A nanobody against an Enterococcus PTS EIIA type-4 domain

A tyrosine on one of the target's helices dominated the binding site, offering an aromatic ring to pack against and polar groups for hydrogen bonds. The target was a PTS EIIA type-4 domain-containing protein from Enterococcus, and the binder was a nanobody. Every structure and binding outcome described here came from computation, not from experiment.

Target sequence: MIGIIIATHDHLAESLLKTAEAILGDQSCVETLNIEPGATGIQAKVEQVAEQVLKENDELIWLVDMFGGTPFRYASYCMMDDPRQALVTGVNLPMLLQALVNREITAKKLAQLLELEGKQTIRRI

Starting nanobody: QLQLVESGGGLVQAGGSMRLSCAASRNIADDIGGWHRQAPGKQRELVAKIYETYPKSADSVKGRFTISRDNTKNTVYLQMNSLKVEDTAVYYCAALDLDEYPIYWGQGTQVTVSS

The predicted pose of the binder on its target:
Amino acid sequence: MIGIIIATHDHLAESLLKTAEAILGDQSCVETLNIEPGATGIQAKVEQVAEQVLKENDELIWLVDMFGGTPFRYASYCMMDDPRQALVTGVNLPMLLQALVNREITAKKLAQLLELEGKQTIRRI
Amino acid sequence: QLQLVESGGGLVQAGGSMRLSCAASRNIADDIGGWHRQAPGKQRELVAKIYETYPKSADSVKGRFTISRDNTKNTVYLQMNSLKVEDTAVYYCAALDLDEYPIYWGQGTQVTVSS
Repeated sequence: MIGIIIATHDHLAESLLKTAEAILGDQSCVETLNIEPGATGIQAKVEQVAEQVLKENDELIWLVDMFGGTPFRYASYCMMDDPRQALVTGVNLPMLLQALVNREITAKKLAQLLELEGKQTIRRI
Repeated sequence: QLQLVESGGGLVQAGGSMRLSCAASRNIADDIGGWHRQAPGKQRELVAKIYETYPKSADSVKGRFTISRDNTKNTVYLQMNSLKVEDTAVYYCAALDLDEYPIYWGQGTQVTVSS
């Protein structure tokens, strides 16, 4: 089973999860990391959360807000050369909902699914 | 492009110490630095990593190996203490470029620990 960490600038992660749970009901094995500007000691906390998720789950997927941002950088450190972890940028509500209902596959396959399906949910009218 | 050149490897007796250096061709202060190793017939494994001022060593070498870096010299170090025969491997320097997201690798340096 895949554990999920939503890591974002500020409280976006918490708000996304709360909204998803209003739609799907309470979810387990999902953590939020709200990374505030100017916070110190964050890397140690982020790695501790990732290690705890991997104690309770076989694999871990990171859903982060933006490529190259602080949450992305901290998650990248945690997952460096670890085949149990995958990461997808640009998290939004449809992506999170899709992740929550597809936790029976590998984290690598889920990341591929989320990237493909995420692009298809963004449309111009 | 980033080039990484390892140095400091060689032959050492069990219980000894050795320091590996990895010189980078550009500033790597914003990269994730790492050391990996590959023993004969084994898969490459992470030994230690560092980002900003936060180092971490793998459990297999915890307490014995320490990664550090000097950003003024664009150099990453691996201090290896209490060496064991099972630490014998080719050691590779790595850097993850967080802006473009490729991992760059050095060519490797042999460390051989004799009993």

Residues were numbered sequentially along each chain, without an antibody numbering scheme. The central tyrosine was Y77, and near it the target presented F72, R73, Y74, S76 and a loop bearing M80 and D81. A second helix supplied Q43, A44, E47 and E51.

In the starting nanobody, I32 of CDR1 and K49, Y51, Y54 and K56 of CDR2 gathered around target Y77. CDR3 met target F72, R73 and S76, while framework residues H36 and R44 engaged target D81. Each mutant was built on the running best and compared with it, beginning with this design.

Y54V+L96I was predicted to diminish binding sharply. In CDR2, Y54 had rested against target Q43, A44 and Y77, whereas L96 in CDR3 only grazed S76 and M80. Valine may have been too short to replace the ring, but the mutant could not be placed reliably on the target, and the two swaps could not be judged separately.

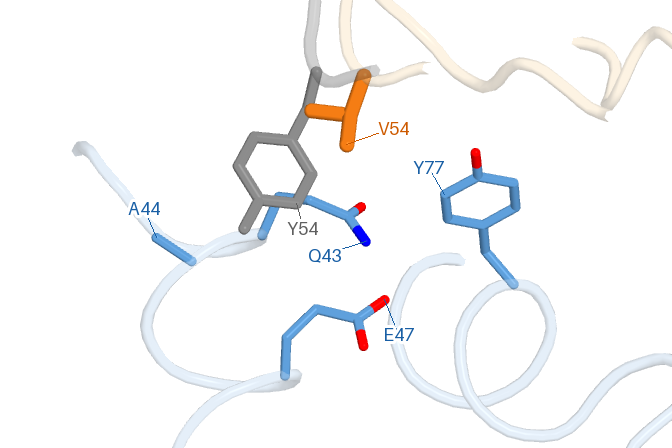
Y54V beside target Q43, A44, E47 and Y77, with the old side chain in gray, the new one in orange and target residues in blue. Each close-up shows one of several predicted models, with close polar atoms joined by dashes; some don't hold up in repeat predictions, and the text doesn't count them.

K49V+D99L greatly diminished predicted binding. K49 had formed a salt bridge with target E47 and hydrogen bonds with Y77, and D99 in CDR3 had paired with target R73. Neither hydrophobic replacement could supply a charge, although no dependable model emerged to show whether that was the cause.

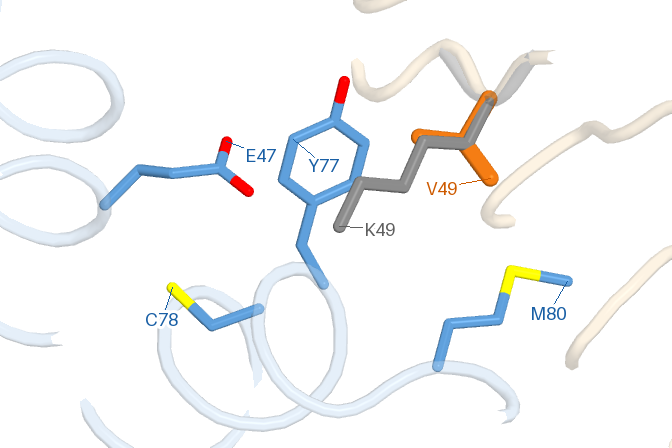
K49V laid onto the earlier design's pose, near target E47, Y77, C78 and M80.

G33A+Y51L+I103R was predicted to boost binding and became the running best. In CDR3, I103 had lacked a stable partner, but the long, positive R103 lay against target M80 and formed a salt bridge with D81. L51 kept the former tyrosine's packing on target Y74 and Y77 while releasing R73, and position 33 in CDR1 still made no lasting contact.

Elsewhere, target R73 gained a salt bridge with binder E52 and a hydrogen bond with the backbone of binder D30. The salt bridges made by binder K49 and D99 disappeared, so neither seemed indispensable. The smaller leucine may have let R73 change partners, but credit belonged to the swaps as a group.

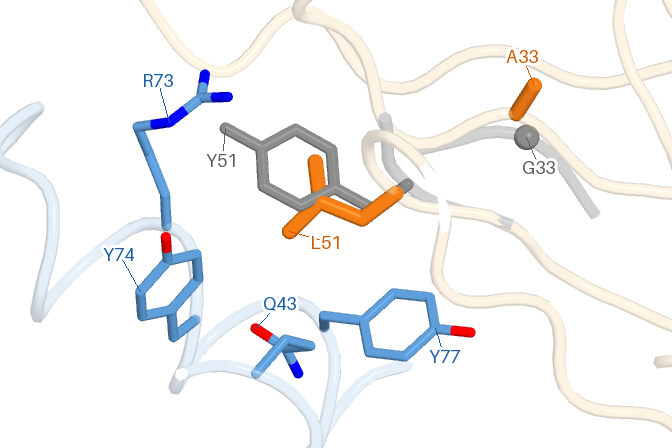
Y51L and G33A with target Q43, R73, Y74 and Y77.

With P55L+L98S+R103Y, predicted binding diminished steeply. Tyrosine could not reproduce the salt bridge from R103 to target D81, and serine offered little of the surface that L98 in CDR3 had laid against R73. P55 in CDR2 had only brushed target Y77, though it may have shaped its loop. The new contacts were too uncertain to read.

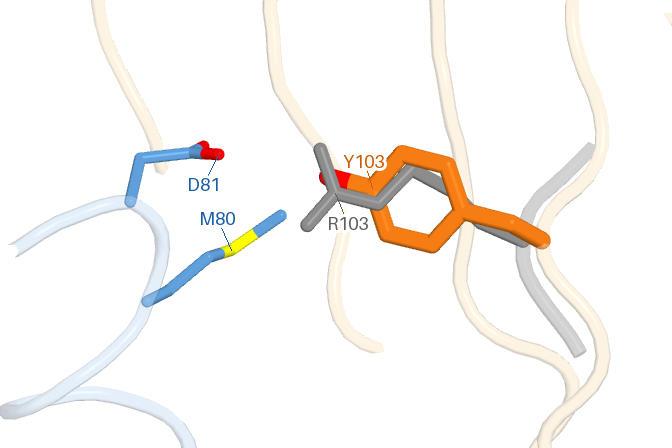
R103Y superimposed on the earlier design's pose, beside target M80 and D81.

K49W+Y101L was expected to diminish binding severely. K49 had still packed and hydrogen-bonded at target Y77, while Y101 in CDR3 had covered F67, F72 and S76 and hydrogen-bonded to S76. No trustworthy complex resulted, perhaps because tryptophan crowded the first site or because leucine lacked the ring and hydroxyl used at the second.

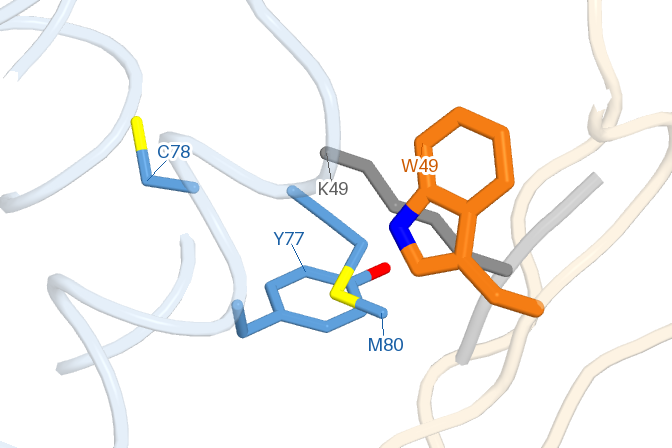
K49W next to target Y77, C78 and M80.

D30W+K56Y+Y101V diminished computed binding by a wide margin and left the nanobody's placement unresolved. K56 had bridged target E47 and E51, an acidic pair well suited to lysine, and valine removed the Y101 ring. Both were plausible costs. D30 in CDR1 had bonded to target R73 through its backbone, which made the effect of tryptophan harder to infer.

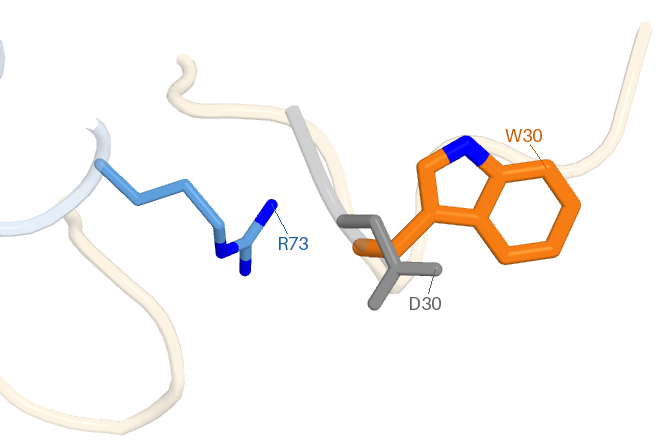
D30W laid onto the earlier design's pose, with target R73.

The single swap D30P was predicted to diminish binding. The backbone hydrogen bond to target R73 persisted, so the contacts did not explain the result. Proline may have strained CDR1, or the negative charge may have been useful near the arginine.

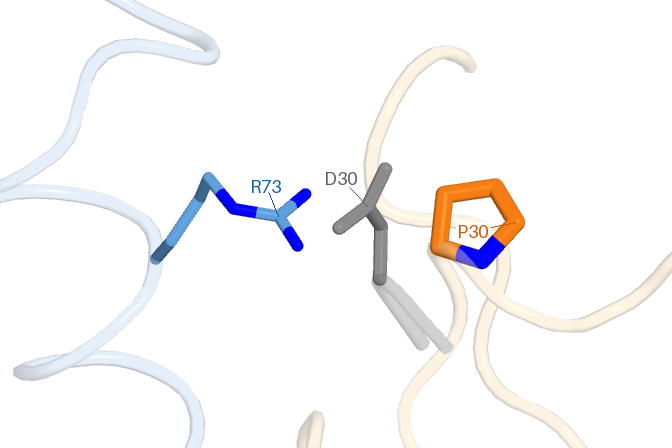
D30P beside target R73.

For K49V+Y101R+R103E, the prediction was greatly diminished binding, with no convincing bound arrangement. Glutamate put a negative charge where R103 had paired with target D81, which would favor repulsion. The mutant also gave up the lysine at target Y77 and put a charge where Y101 had met the nonpolar rings of F67 and F72. Any of these could have contributed.

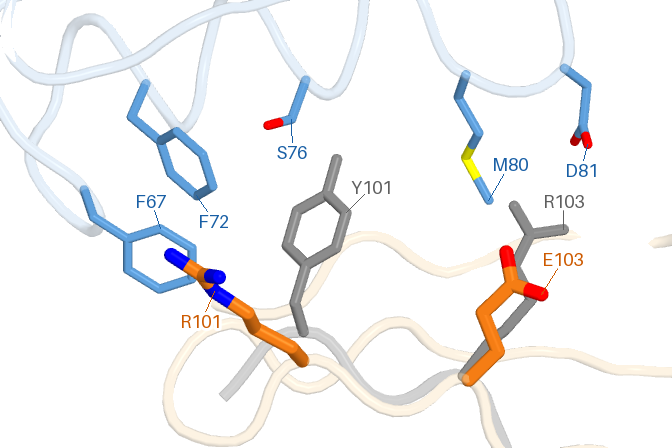
Y101R and R103E overlaid on the earlier design's pose, with target F67, F72, S76, M80 and D81.

A33L+E52D+D99S was predicted to diminish binding strongly. Only E52 in CDR2 had made a firm contact, its salt bridge to target R73; D99 by then merely skimmed F67, and A33 had no regular partner. A bulky leucine might have disturbed the nanobody's own packing, but the model was too uncertain to tell.

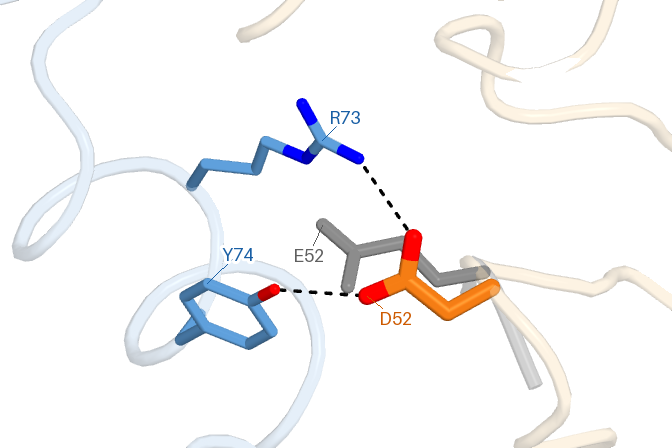
E52D near target R73 and Y74.

After I32R+L51I+P55V, modelled binding was much diminished and the interface could not be defined. I32 had sat against target S76, Y77 and M80, a largely nonpolar patch that probably suited arginine poorly. The other swaps altered the branching of the side chain against target Y74 and Y77 and removed the proline from CDR2.

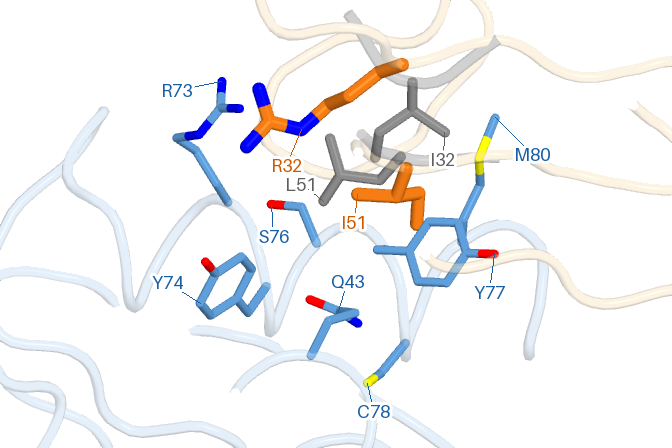
I32R and L51I laid onto the earlier design's pose, among target residues including Y74, S76, Y77 and M80.

I32Y alone was predicted to diminish binding heavily. The tyrosine retained packing on target Y77 and M80 and even gained a hydrogen bond to D81, but lost touch with S76. Binder K56 also lost its salt bridge to E51 and its backbone bond to Y77, and binder Y101 its hydrogen bond to S76. The larger ring apparently gained its bond at the price of displacing other parts of the interface.

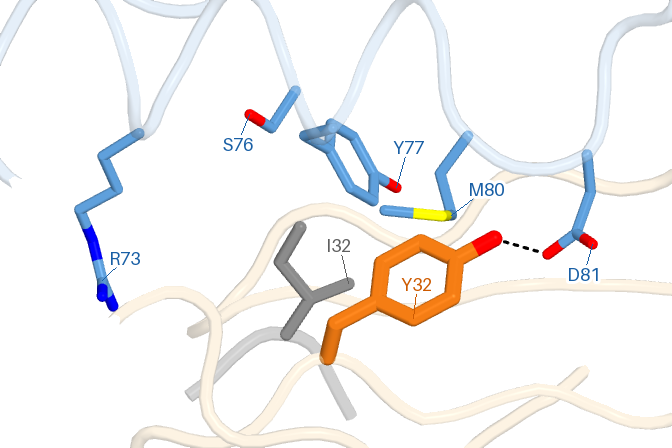
I32Y with target R73, S76, Y77, M80 and D81.

I32V+P55Y+L98S sharply diminished expected binding. It trimmed the side chain lying on target S76, Y77 and M80, removed the leucine against R73, and replaced proline with a large ring near Y77. Weaker packing was a reasonable guess, though there was no reliable structure to confirm it.

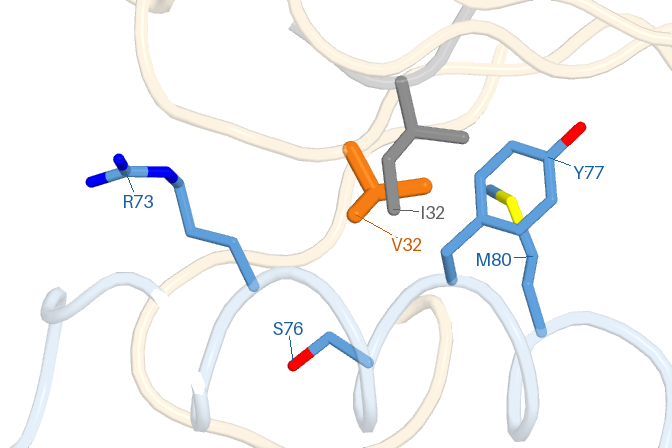
I32V with target R73, S76, Y77 and M80.

E52S+Y54D+R103K was predicted to diminish binding drastically, and its geometry remained uncertain. Serine removed the charge that had paired with target R73. Aspartate replaced the ring on target Q43, possibly bringing an acid too close to E47. Lysine kept the positive charge suited to target D81, but its adequacy could not be judged in this company.

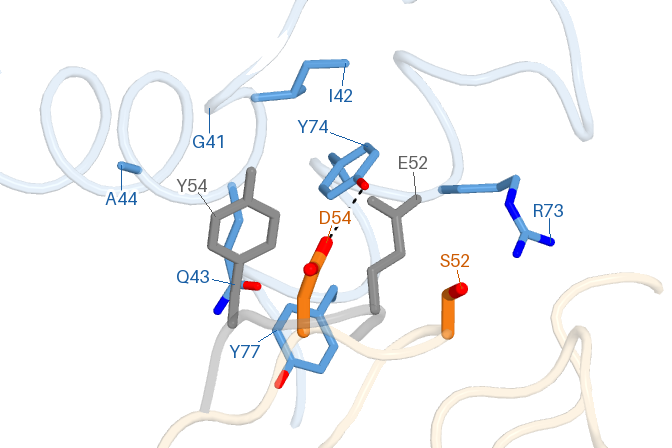
Y54D and E52S near target residues including Q43, A44, R73, Y74 and Y77.

E52D+D99E boosted predicted binding, and both swaps passed into the running best. The shorter D52 maintained the salt bridge to target R73, and the longer E99 still only grazed F67. Since the partners were unchanged, the contacts gave no clear reason for the gain. The result did suggest that the earlier loss with A33L+E52D+D99S owed more to the other two swaps than to E52D.

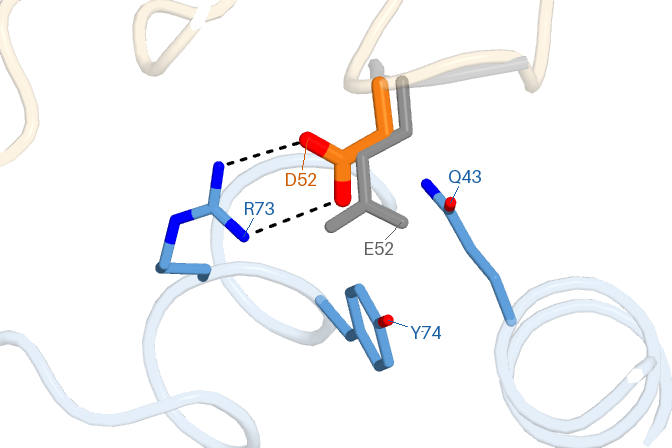
E52D with target Q43, R73 and Y74.

P102I was predicted to boost binding and was carried forward. Neither proline nor isoleucine at this CDR3 position touched the target consistently. The benefit was therefore probably indirect, perhaps a freer backbone between the contact residues Y101 and R103.

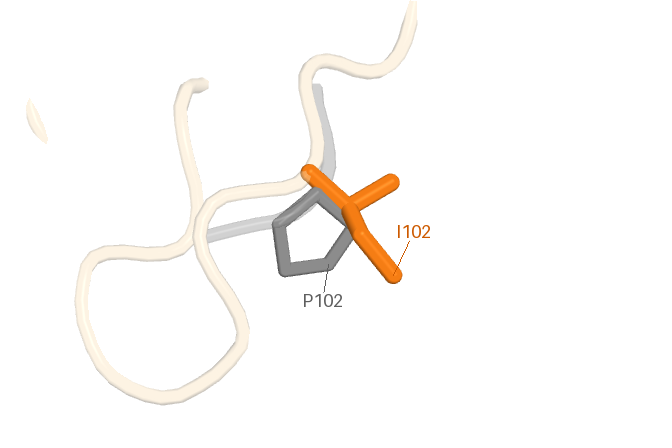
P102I, with no target residue close enough to be drawn.

Y54F+E99S+R103G diminished predicted binding and was not retained. F54 kept its backbone hydrogen bond to target Y77 and its packing on Q43, but no longer packed against A44 or Y77. Glycine abolished the salt bridge to target D81, and binder H36 lost its hydrogen bond to the same residue. Position 99 remained marginal at target F67, making the other two swaps the likelier causes.

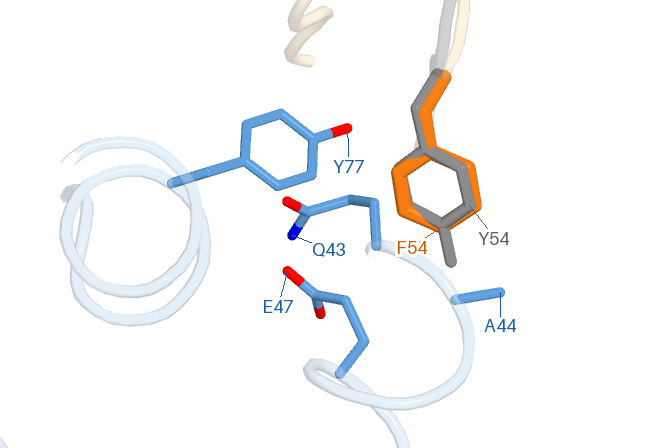
Y54F beside target Q43, A44, E47 and Y77.

The best design overall thus carried G33A+Y51L+E52D+D99E+P102I+I103R. Together these swaps were predicted to boost binding greatly over the starting nanobody, and the interface was modelled with confidence.

Final nanobody: QLQLVESGGGLVQAGGSMRLSCAASRNIADDIAGWHRQAPGKQRELVAKILDTYPKSADSVKGRFTISRDNTKNTVYLQMNSLKVEDTAVYYCAALDLEEYIRYWGQGTQVTVSS

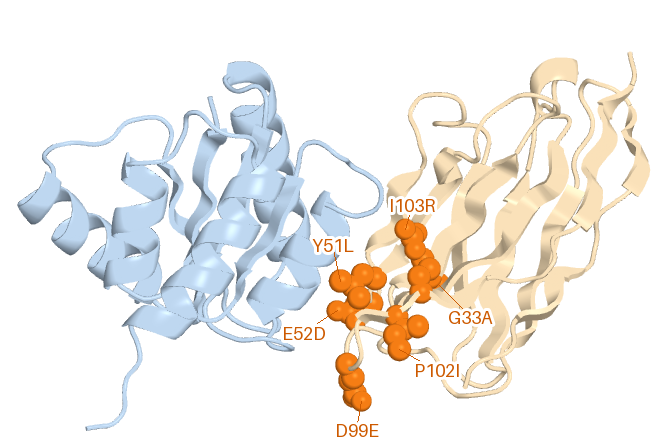
The whole final complex, with the target in pale blue, the binder in pale orange and side chains that differ from the start as orange spheres.

Taken together, the predictions favored a binder that enclosed target Y77 and answered the charges around it. The enclosure used a medium-sized aliphatic side chain at binder position 32, lysine at 49, leucine at 51 and tyrosine at 54, while L98 and the aromatic Y101 covered target F72, R73 and S76. For the charges, the favored pattern was an acid at 52 facing target R73, lysine at 56 facing E47 and E51, and arginine at 103 joining H36 at D81. Isoleucine was preferred to proline at 102, despite making no steady contact.

The clearest things to avoid were tyrosine at binder position 32 and proline at 30, each tested alone. Every mutant that replaced K49, Y54, P55, K56, L98, Y101 or R103 also diminished predicted binding, although always alongside other swaps. The predictions therefore favored preserving those residues and adding contacts at the rim only where the packing around target Y77 stayed intact.